# Mutations in a minibinder against a DUF305 domain-containing protein

The target was a DUF305 domain-containing protein from Actinomycetes.

Target sequence: MTFAQGMIPHHQQAIEMTDMLLGKQSIDPEVISLANEIKNAQGPEIEQMQGWLQEWGASSSPAPAPTGAAMPGHDMPGHQMPSGDMGDMPGMGSGDHGMMSEVDMAALQNAQGAEASRLFLTQMIAHHKGAIMMAQEEIEIGQFPAAVEMARNIVSSQQAEIDTMQGMLNK

Starting minibinder: MSPLEEFFDYMADMYFRSFRKAMKEAGGKDLELFIFALSRARNALDWQLKNIKDPELRIRIYERFLEKEIDFIDEFYQ

The two are predicted to dock like this:
Amino acid sequence: MTFAQGMIPHHQQAIEMTDMLLGKQSIDPEVISLANEIKNAQGPEIEQMQGWLQEWGASSSPAPAPTGAAMPGHDMPGHQMPSGDMGDMPGMGSGDHGMMSEVDMAALQNAQGAEASRLFLTQMIAHHKGAIMMAQEEIEIGQFPAAVEMARNIVSSQQAEIDTMQGMLNK
Amino acid sequence: MSPLEEFFDYMADMYFRSFRKAMKEAGGKDLELFIFALSRARNALDWQLKNIKDPELRIRIYERFLEKEIDFIDEFYQ
Repeated sequence: MTFAQGMIPHHQQAIEMTDMLLGKQSIDPEVISLANEIKNAQGPEIEQMQGWLQEWGASSSPAPAPTGAAMPGHDMPGHQMPSGDMGDMPGMGSGDHGMMSEVDMAALQNAQGAEASRLFLTQMIAHHKGAIMMAQEEIEIGQFPAAVEMARNIVSSQQAEIDTMQGMLNK
Repeated sequence: MSPLEEFFDYMADMYFRSFRKAMKEAGGKDLELFIFALSRARNALDWQLKNIKDPELRIRIYERFLEKEIDFIDEFYQ
């Protein structure tokens, strides 16, 4: 279930971004409304994807002990430390897929007013484009019908949101 | 561990690893960035647990997160 494993953390960051924006003062009401729409759409999708991960564990053999061990014959004791960014999450492949760095998140947290609105919109557009790329891959190669359906909905809805956000930035 | 527990455990590892990278790039002792990282980690945990109704599962996820958080805090004071 590669799609759910990558999309869950991707969606969680989007909600964190909306929460940062919604906690600020002097934000344009249109941007506030959009942030709430994004949050309200992505929360239920996280819950559904978490449910799929639980179901897949129940329908397959439990993870063998030892949990978290590398594959036999591939372990090198001095080389088992993975790199430290979100791009290494299962289901995301090797790219960042539009994920915000910790510096990007700090910048959003520290921004105020109109600057915060523009930064949020700019960051969220890039973030949505990453989600669309992940969803398009699931549509193309996915074998779980419910995940493919969610991916189709993500592509259409998040493209519409990108268009809306781009319109807001062009004002 | 269940697949969901394993996934949450891996996500927590990646969050704190990302925070350590950001702290290193900022020069190691940025208190405001450190407090921000702790707050973000706790918000992420709260969101992850929001949909988990089994109290024993919630406790296990929380305990594993707490272990990683303690390691992160200890490293800041070194």

All structures and binding effects described here were computed, not measured.

## 1. Ser18→Arg

Ser18→Arg, in the binder's first helix, made predicted binding stronger. Serine had hydrogen-bonded to target Glu102; the longer, positively charged arginine formed a salt bridge with it and a hydrogen bond to the backbone of target Met100. The binder also moved, bringing its Leu33 and Ala37 against Glu102 and giving up contacts with target Met89 and Pro90, so charge pairing may have been only part of the gain. This mutant became the parent, the design on which further mutations were made.

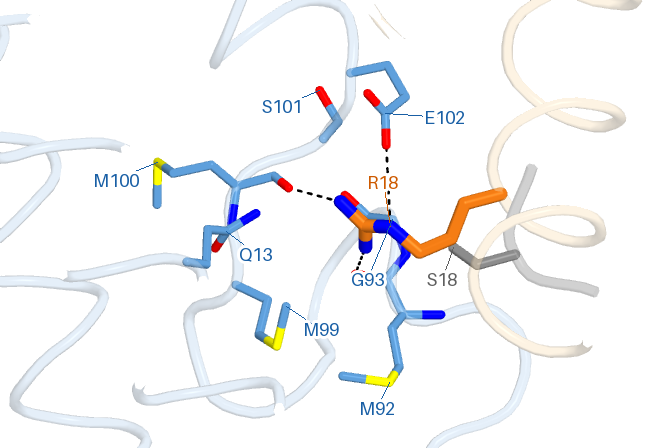
Ser18→Arg near target Met99, Met100 and Glu102, with the old side chain in gray, the new one in orange and target residues in blue. Here and below, any dashes link polar atoms that lie close in one sampled model; a bond that most other predictions lack is treated as absent in the text.

## 2. Ala22→Glu + Ala37→Trp

Predicted binding was far weaker with Ala22→Glu + Ala37→Trp, and the parent was kept. Both alanines, one in each of the binder's first two helices, had rested against target Glu102. The mutant could not be placed reliably on the target. Repulsion between glutamates or crowding by the bulky tryptophan could have been responsible.

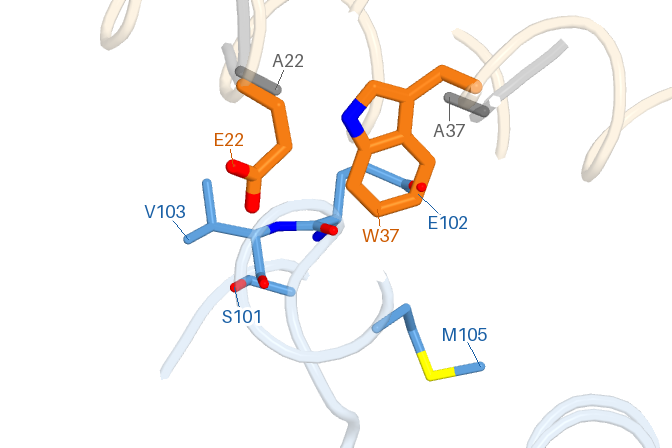
Ala22→Glu + Ala37→Trp laid onto the parent's pose, near target Ser101, Glu102, Val103 and Met105.

## 3. Phe36→Tyr + Ile52→Ala

Phe36→Tyr + Ile52→Ala was predicted to destabilize the complex severely and was discarded. In the binder's second helix, Phe36 had lain against target Met20, Met105, Ala106 and Gln109, while Ile52, in a loop, had no consistent target contact. No dependable bound structure emerged. A hydroxyl may have suited that largely nonpolar patch poorly, although removing the isoleucine could also have disturbed the binder's fold.

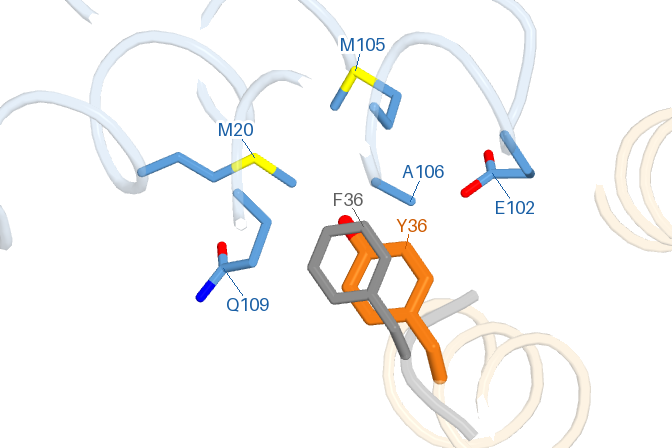
Phe36→Tyr among target Met20, Met105, Ala106 and Gln109.

## 4. Phe7→Leu + Met23→Glu

With Phe7→Leu + Met23→Glu, both in the first helix, predicted binding became much stronger. Leucine retained the phenylalanine's contacts with target Gln5, Ile8, Pro9 and Leu53, and position 23 stayed off the interface. The binder resettled so that its Glu6 and the backbone of its Pro3 hydrogen-bonded to target Gln5. The smaller leucine may have allowed a closer approach, but neither mutation was tested alone. Both were carried into the new parent.

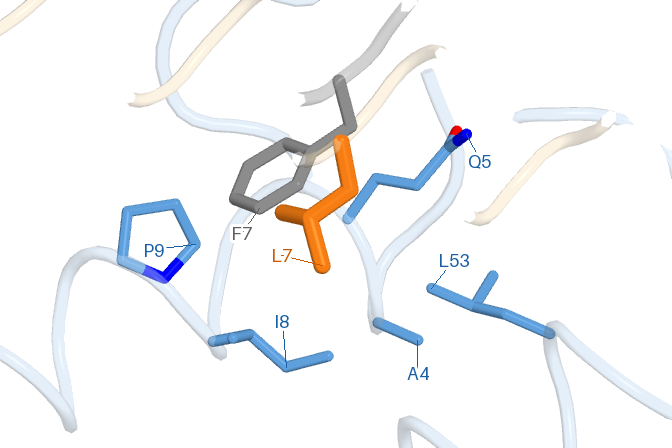
Phe7→Leu beside target Gln5, Ile8, Pro9 and Leu53.

## 5. Arg17→Tyr + Arg40→Ile

Arg17→Tyr + Arg40→Ile left predicted binding about the same. In the first helix, Tyr17 kept the arginine's contact with target Asp88, added a hydrogen bond to it and reached target Met89. In the second, Arg40 had formed salt bridges with target Glu16 and Glu102, whereas the uncharged isoleucine only grazed Glu16 and Met20. Binder Arg18, which in this parent lay against target Met99, returned to Glu102. Gains and losses may have cancelled, and the parent stayed.

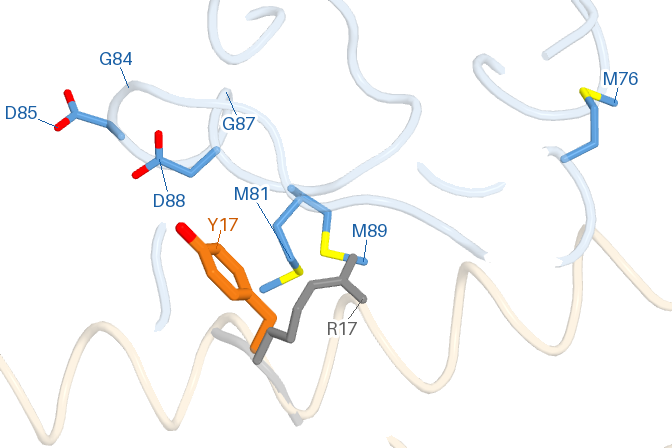
Arg17→Tyr near target Asp88 and Met89.

## 6. Glu25→Ala

Predicted binding was essentially unchanged by Glu25→Ala, in the first helix. Neither side chain made lasting contact with the target, which suggested that this negative charge contributed little to recognition. The parent kept its glutamate.

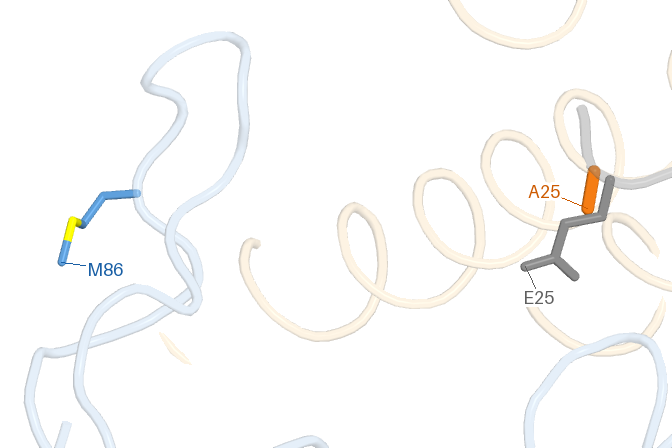
Ala25 in place of Glu25, shown with target Met86.

## 7. Ala44→Leu + Gln48→Met

The second-helix pair Ala44→Leu + Gln48→Met gave much weaker predicted binding and was dropped. Leucine touched target Gln12, as alanine had. Gln48 had hydrogen-bonded to target Gln12 and Gln50, but methionine, lacking the amide, made no sustained contact. The binder's hydrogen bonds to target Gln5 also disappeared. Lost polar pairing was a plausible cause, as was extra bulk at position 44.

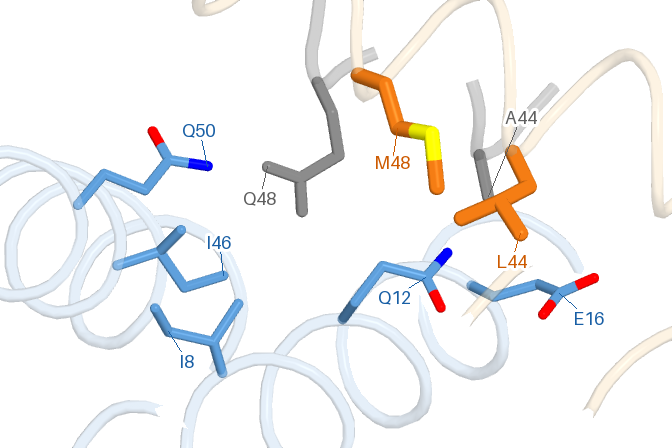
Ala44→Leu + Gln48→Met near target Gln12, Glu16, Ile46 and Gln50.

## 8. Phe36→Met

Phe36→Met, in the second helix, was predicted to destabilize the complex. Of the ring's partners on the target, methionine kept Ala106 but lost Met20, Met105 and Gln109. Nearby, binder Arg40 lost its salt bridge to target Glu16 and its contact with Met105, although binder Arg18 paired again with target Glu102. A flexible chain apparently covered this patch less well than a broad, flat ring. Phenylalanine was retained.

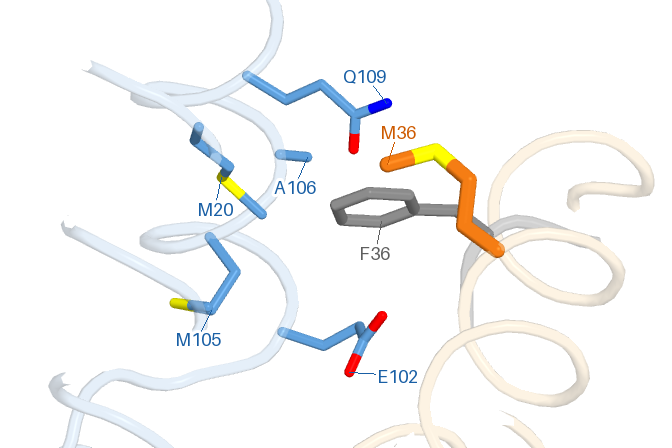
Phe36→Met with target Met20, Met105, Ala106 and Gln109.

## 9. Leu7→Met + Glu25→Pro

Predicted binding weakened with Leu7→Met + Glu25→Pro, so the parent stood. Methionine touched the same target residues as leucine, and position 25 remained off the interface, while binder Met11 and Arg18 lost contact with target Gln12 and Met99, respectively. Since alanine had been tolerated at 25, proline's tendency to disrupt a helix was one possible explanation; a poorer fit of methionine was another.

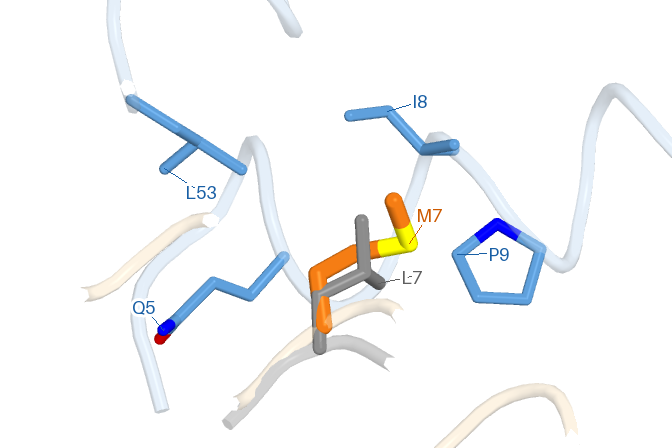
Leu7→Met beside target Gln5, Ile8, Pro9 and Leu53.

## 10. Gln48→Ser + Asn51→Tyr

Gln48→Ser + Asn51→Tyr, in the second helix, was predicted to destabilize the complex greatly. Serine preserved the hydrogen bond to target Gln12 and the backbone bond to target Gln50, but lost the side-chain bond to Gln50. Tyrosine lay against target Ile46, Glu47 and Gln50 without reproducing the asparagine's hydrogen bond to Gln50. Binder Glu6 and Tyr10 also parted from target Gln5 and Pro9. Added surface contact seemed a poor substitute for amide pairing, and neither mutation was kept.

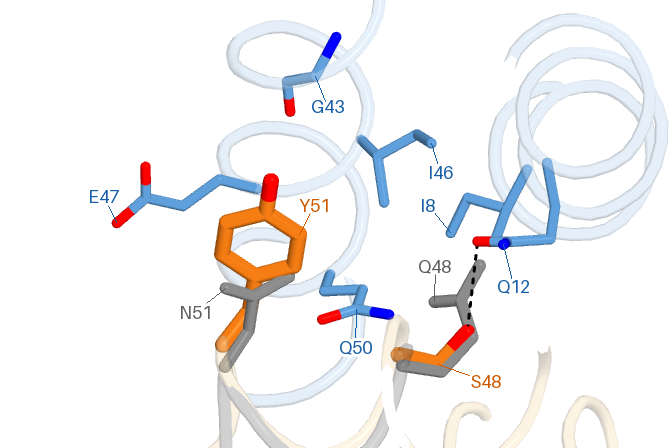
Gln48→Ser + Asn51→Tyr near target Gln12, Ile46, Glu47 and Gln50.

## 11. Phe19→His + Lys24→Val

Weaker predicted binding followed Phe19→His + Lys24→Val, both in the first helix. Histidine hydrogen-bonded to target Glu102, which phenylalanine had only brushed, and position 24 stayed clear of the target. Binder Met11 lost contact with target Gln12. These contacts did not readily explain the result, though valine's low helix propensity may have contributed. The parent was unchanged.

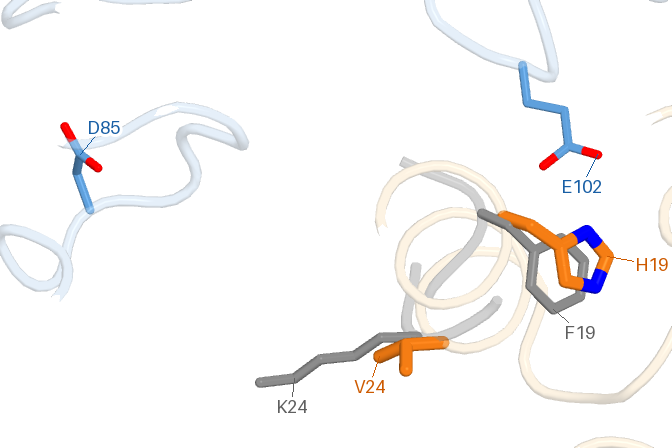
Phe19→His + Lys24→Val with target Asp85 and Glu102.

## 12. Leu7→Arg + Tyr15→Phe

Leu7→Arg + Tyr15→Phe made predicted binding far weaker and was set aside. The mutant had no trustworthy bound arrangement. Both mutations altered the first helix's binding face: arginine brought a charge to the nonpolar site around target Ile8, Pro9 and Leu53, and phenylalanine lacked the hydroxyl with which Tyr15 had bonded to target Glu16. Either could have been costly.

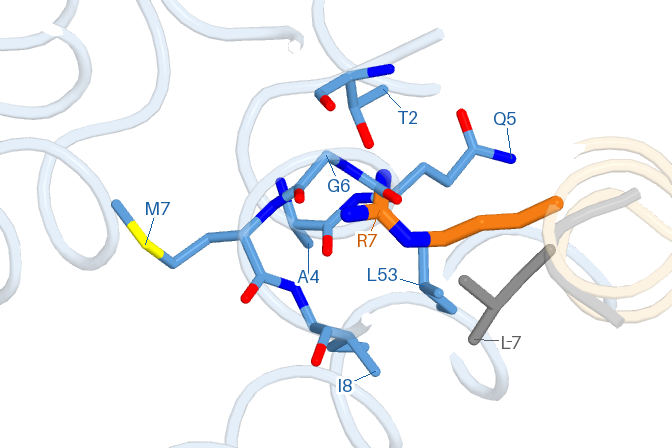
Leu7→Arg laid onto the parent's pose, near target Gln5, Ile8 and Leu53.

## 13. Leu7→His

Leu7→His, in the first helix, had little effect on predicted binding. Histidine kept the contacts with target Ile8, Pro9 and Leu53 but not Gln5. The binder's Glu6 lost its hydrogen bond to Gln5 and its Met11 left target Gln12, while its Gln48 reached target Ile46. The site thus seemed to accept a compact, probably uncharged ring despite its polarity. Leucine remained in the parent.

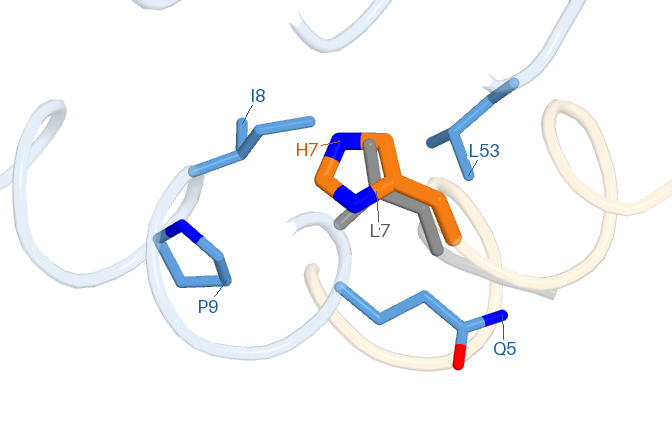
Leu7→His beside target Gln5, Ile8, Pro9 and Leu53.

## 14. Met11→Tyr + Lys21→Tyr

A large drop in predicted binding ruled out the first-helix mutant Met11→Tyr + Lys21→Tyr. Methionine had spanned target Pro9 and Gln12, but Tyr11 touched only Pro9, and binder Met14 and Tyr15 lost their packing against target Met99 and Glu16, respectively. Position 21 had no persistent target contact in either form. The rigid ring at 11 may have displaced its neighbors, though its effect was not isolated.

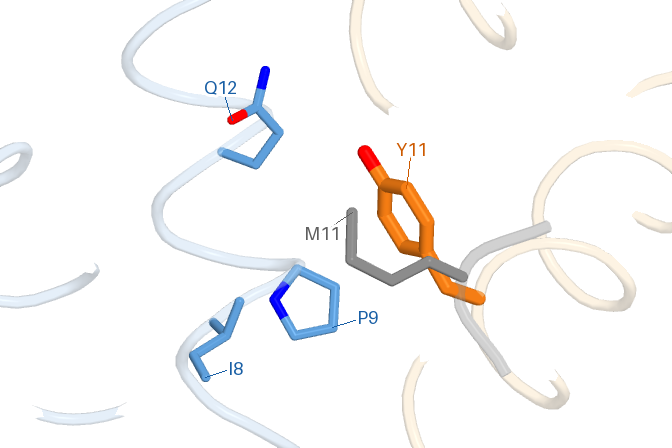
Met11→Tyr near target Ile8, Pro9 and Gln12.

## 15. Arg18→Asn + Phe19→Tyr

Arg18→Asn + Phe19→Tyr, in the first helix, was predicted to stabilize the complex and became the parent. Asparagine gave up the arginine's contact with target Met99 and only skimmed target Glu102, as did both phenylalanine and tyrosine at 19. The gains lay in the binder's second helix, where the Ala37 backbone hydrogen-bonded to Glu102 and Arg40 packed against it. The pair may have helped indirectly, by letting that helix settle around the glutamate.

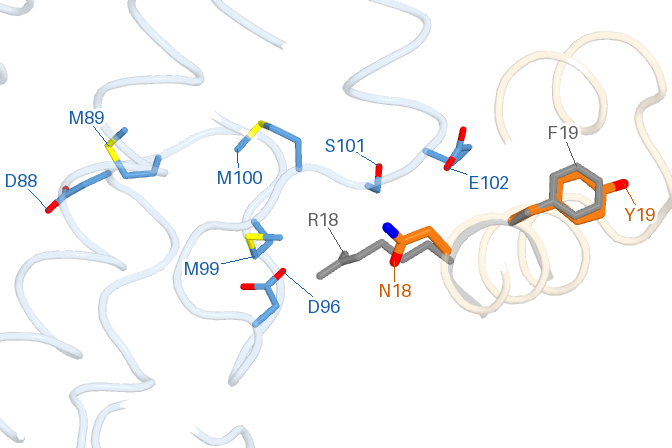
Arg18→Asn + Phe19→Tyr near target Met99, Ser101 and Glu102.

## What the predictions favored

The best design carried Phe7→Leu + Ser18→Asn + Phe19→Tyr + Met23→Glu, and its predicted binding was far stronger than that of the starting minibinder.

Final sequence: MSPLEELFDYMADMYFRNYRKAEKEAGGKDLELFIFALSRARNALDWQLKNIKDPELRIRIYERFLEKEIDFIDEFYQ

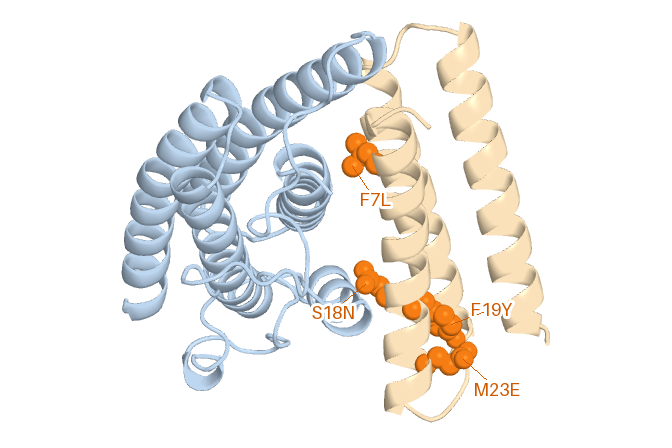
The whole final complex, with the target in pale blue, the binder in pale orange and side chains that differ from the start as orange spheres.

Along the binder's first helix, the predictions favored a compact, uncharged residue at 7, leucine or histidine, against target Ile8, Pro9 and Leu53. Binder Pro3 and Leu4 extended that packing, flexible Met11 spanned target Pro9 and Gln12, and Tyr15 offered a hydroxyl to target Glu16.

In the second helix, they favored phenylalanine at 36 against target Met20 and Met105, small residues at 37 and 44, and amides at 48 and 51 facing target Gln50. Binder Arg40 bridged target Glu16 and Glu102, although it could be replaced without net loss when position 17 became tyrosine. Added bonds to Glu102 from binder position 18 or 19 did not guarantee stronger predicted binding.

The clearest substitution to avoid was methionine at 36. Evidence from paired mutations, and therefore less certain, also argued against a charge at 7, an acid at 22, bulk at 11, 37 or 44, proline within the first helix, adding a hydroxyl at 36 or removing the one at 15, and giving up the amides that faced target Gln50.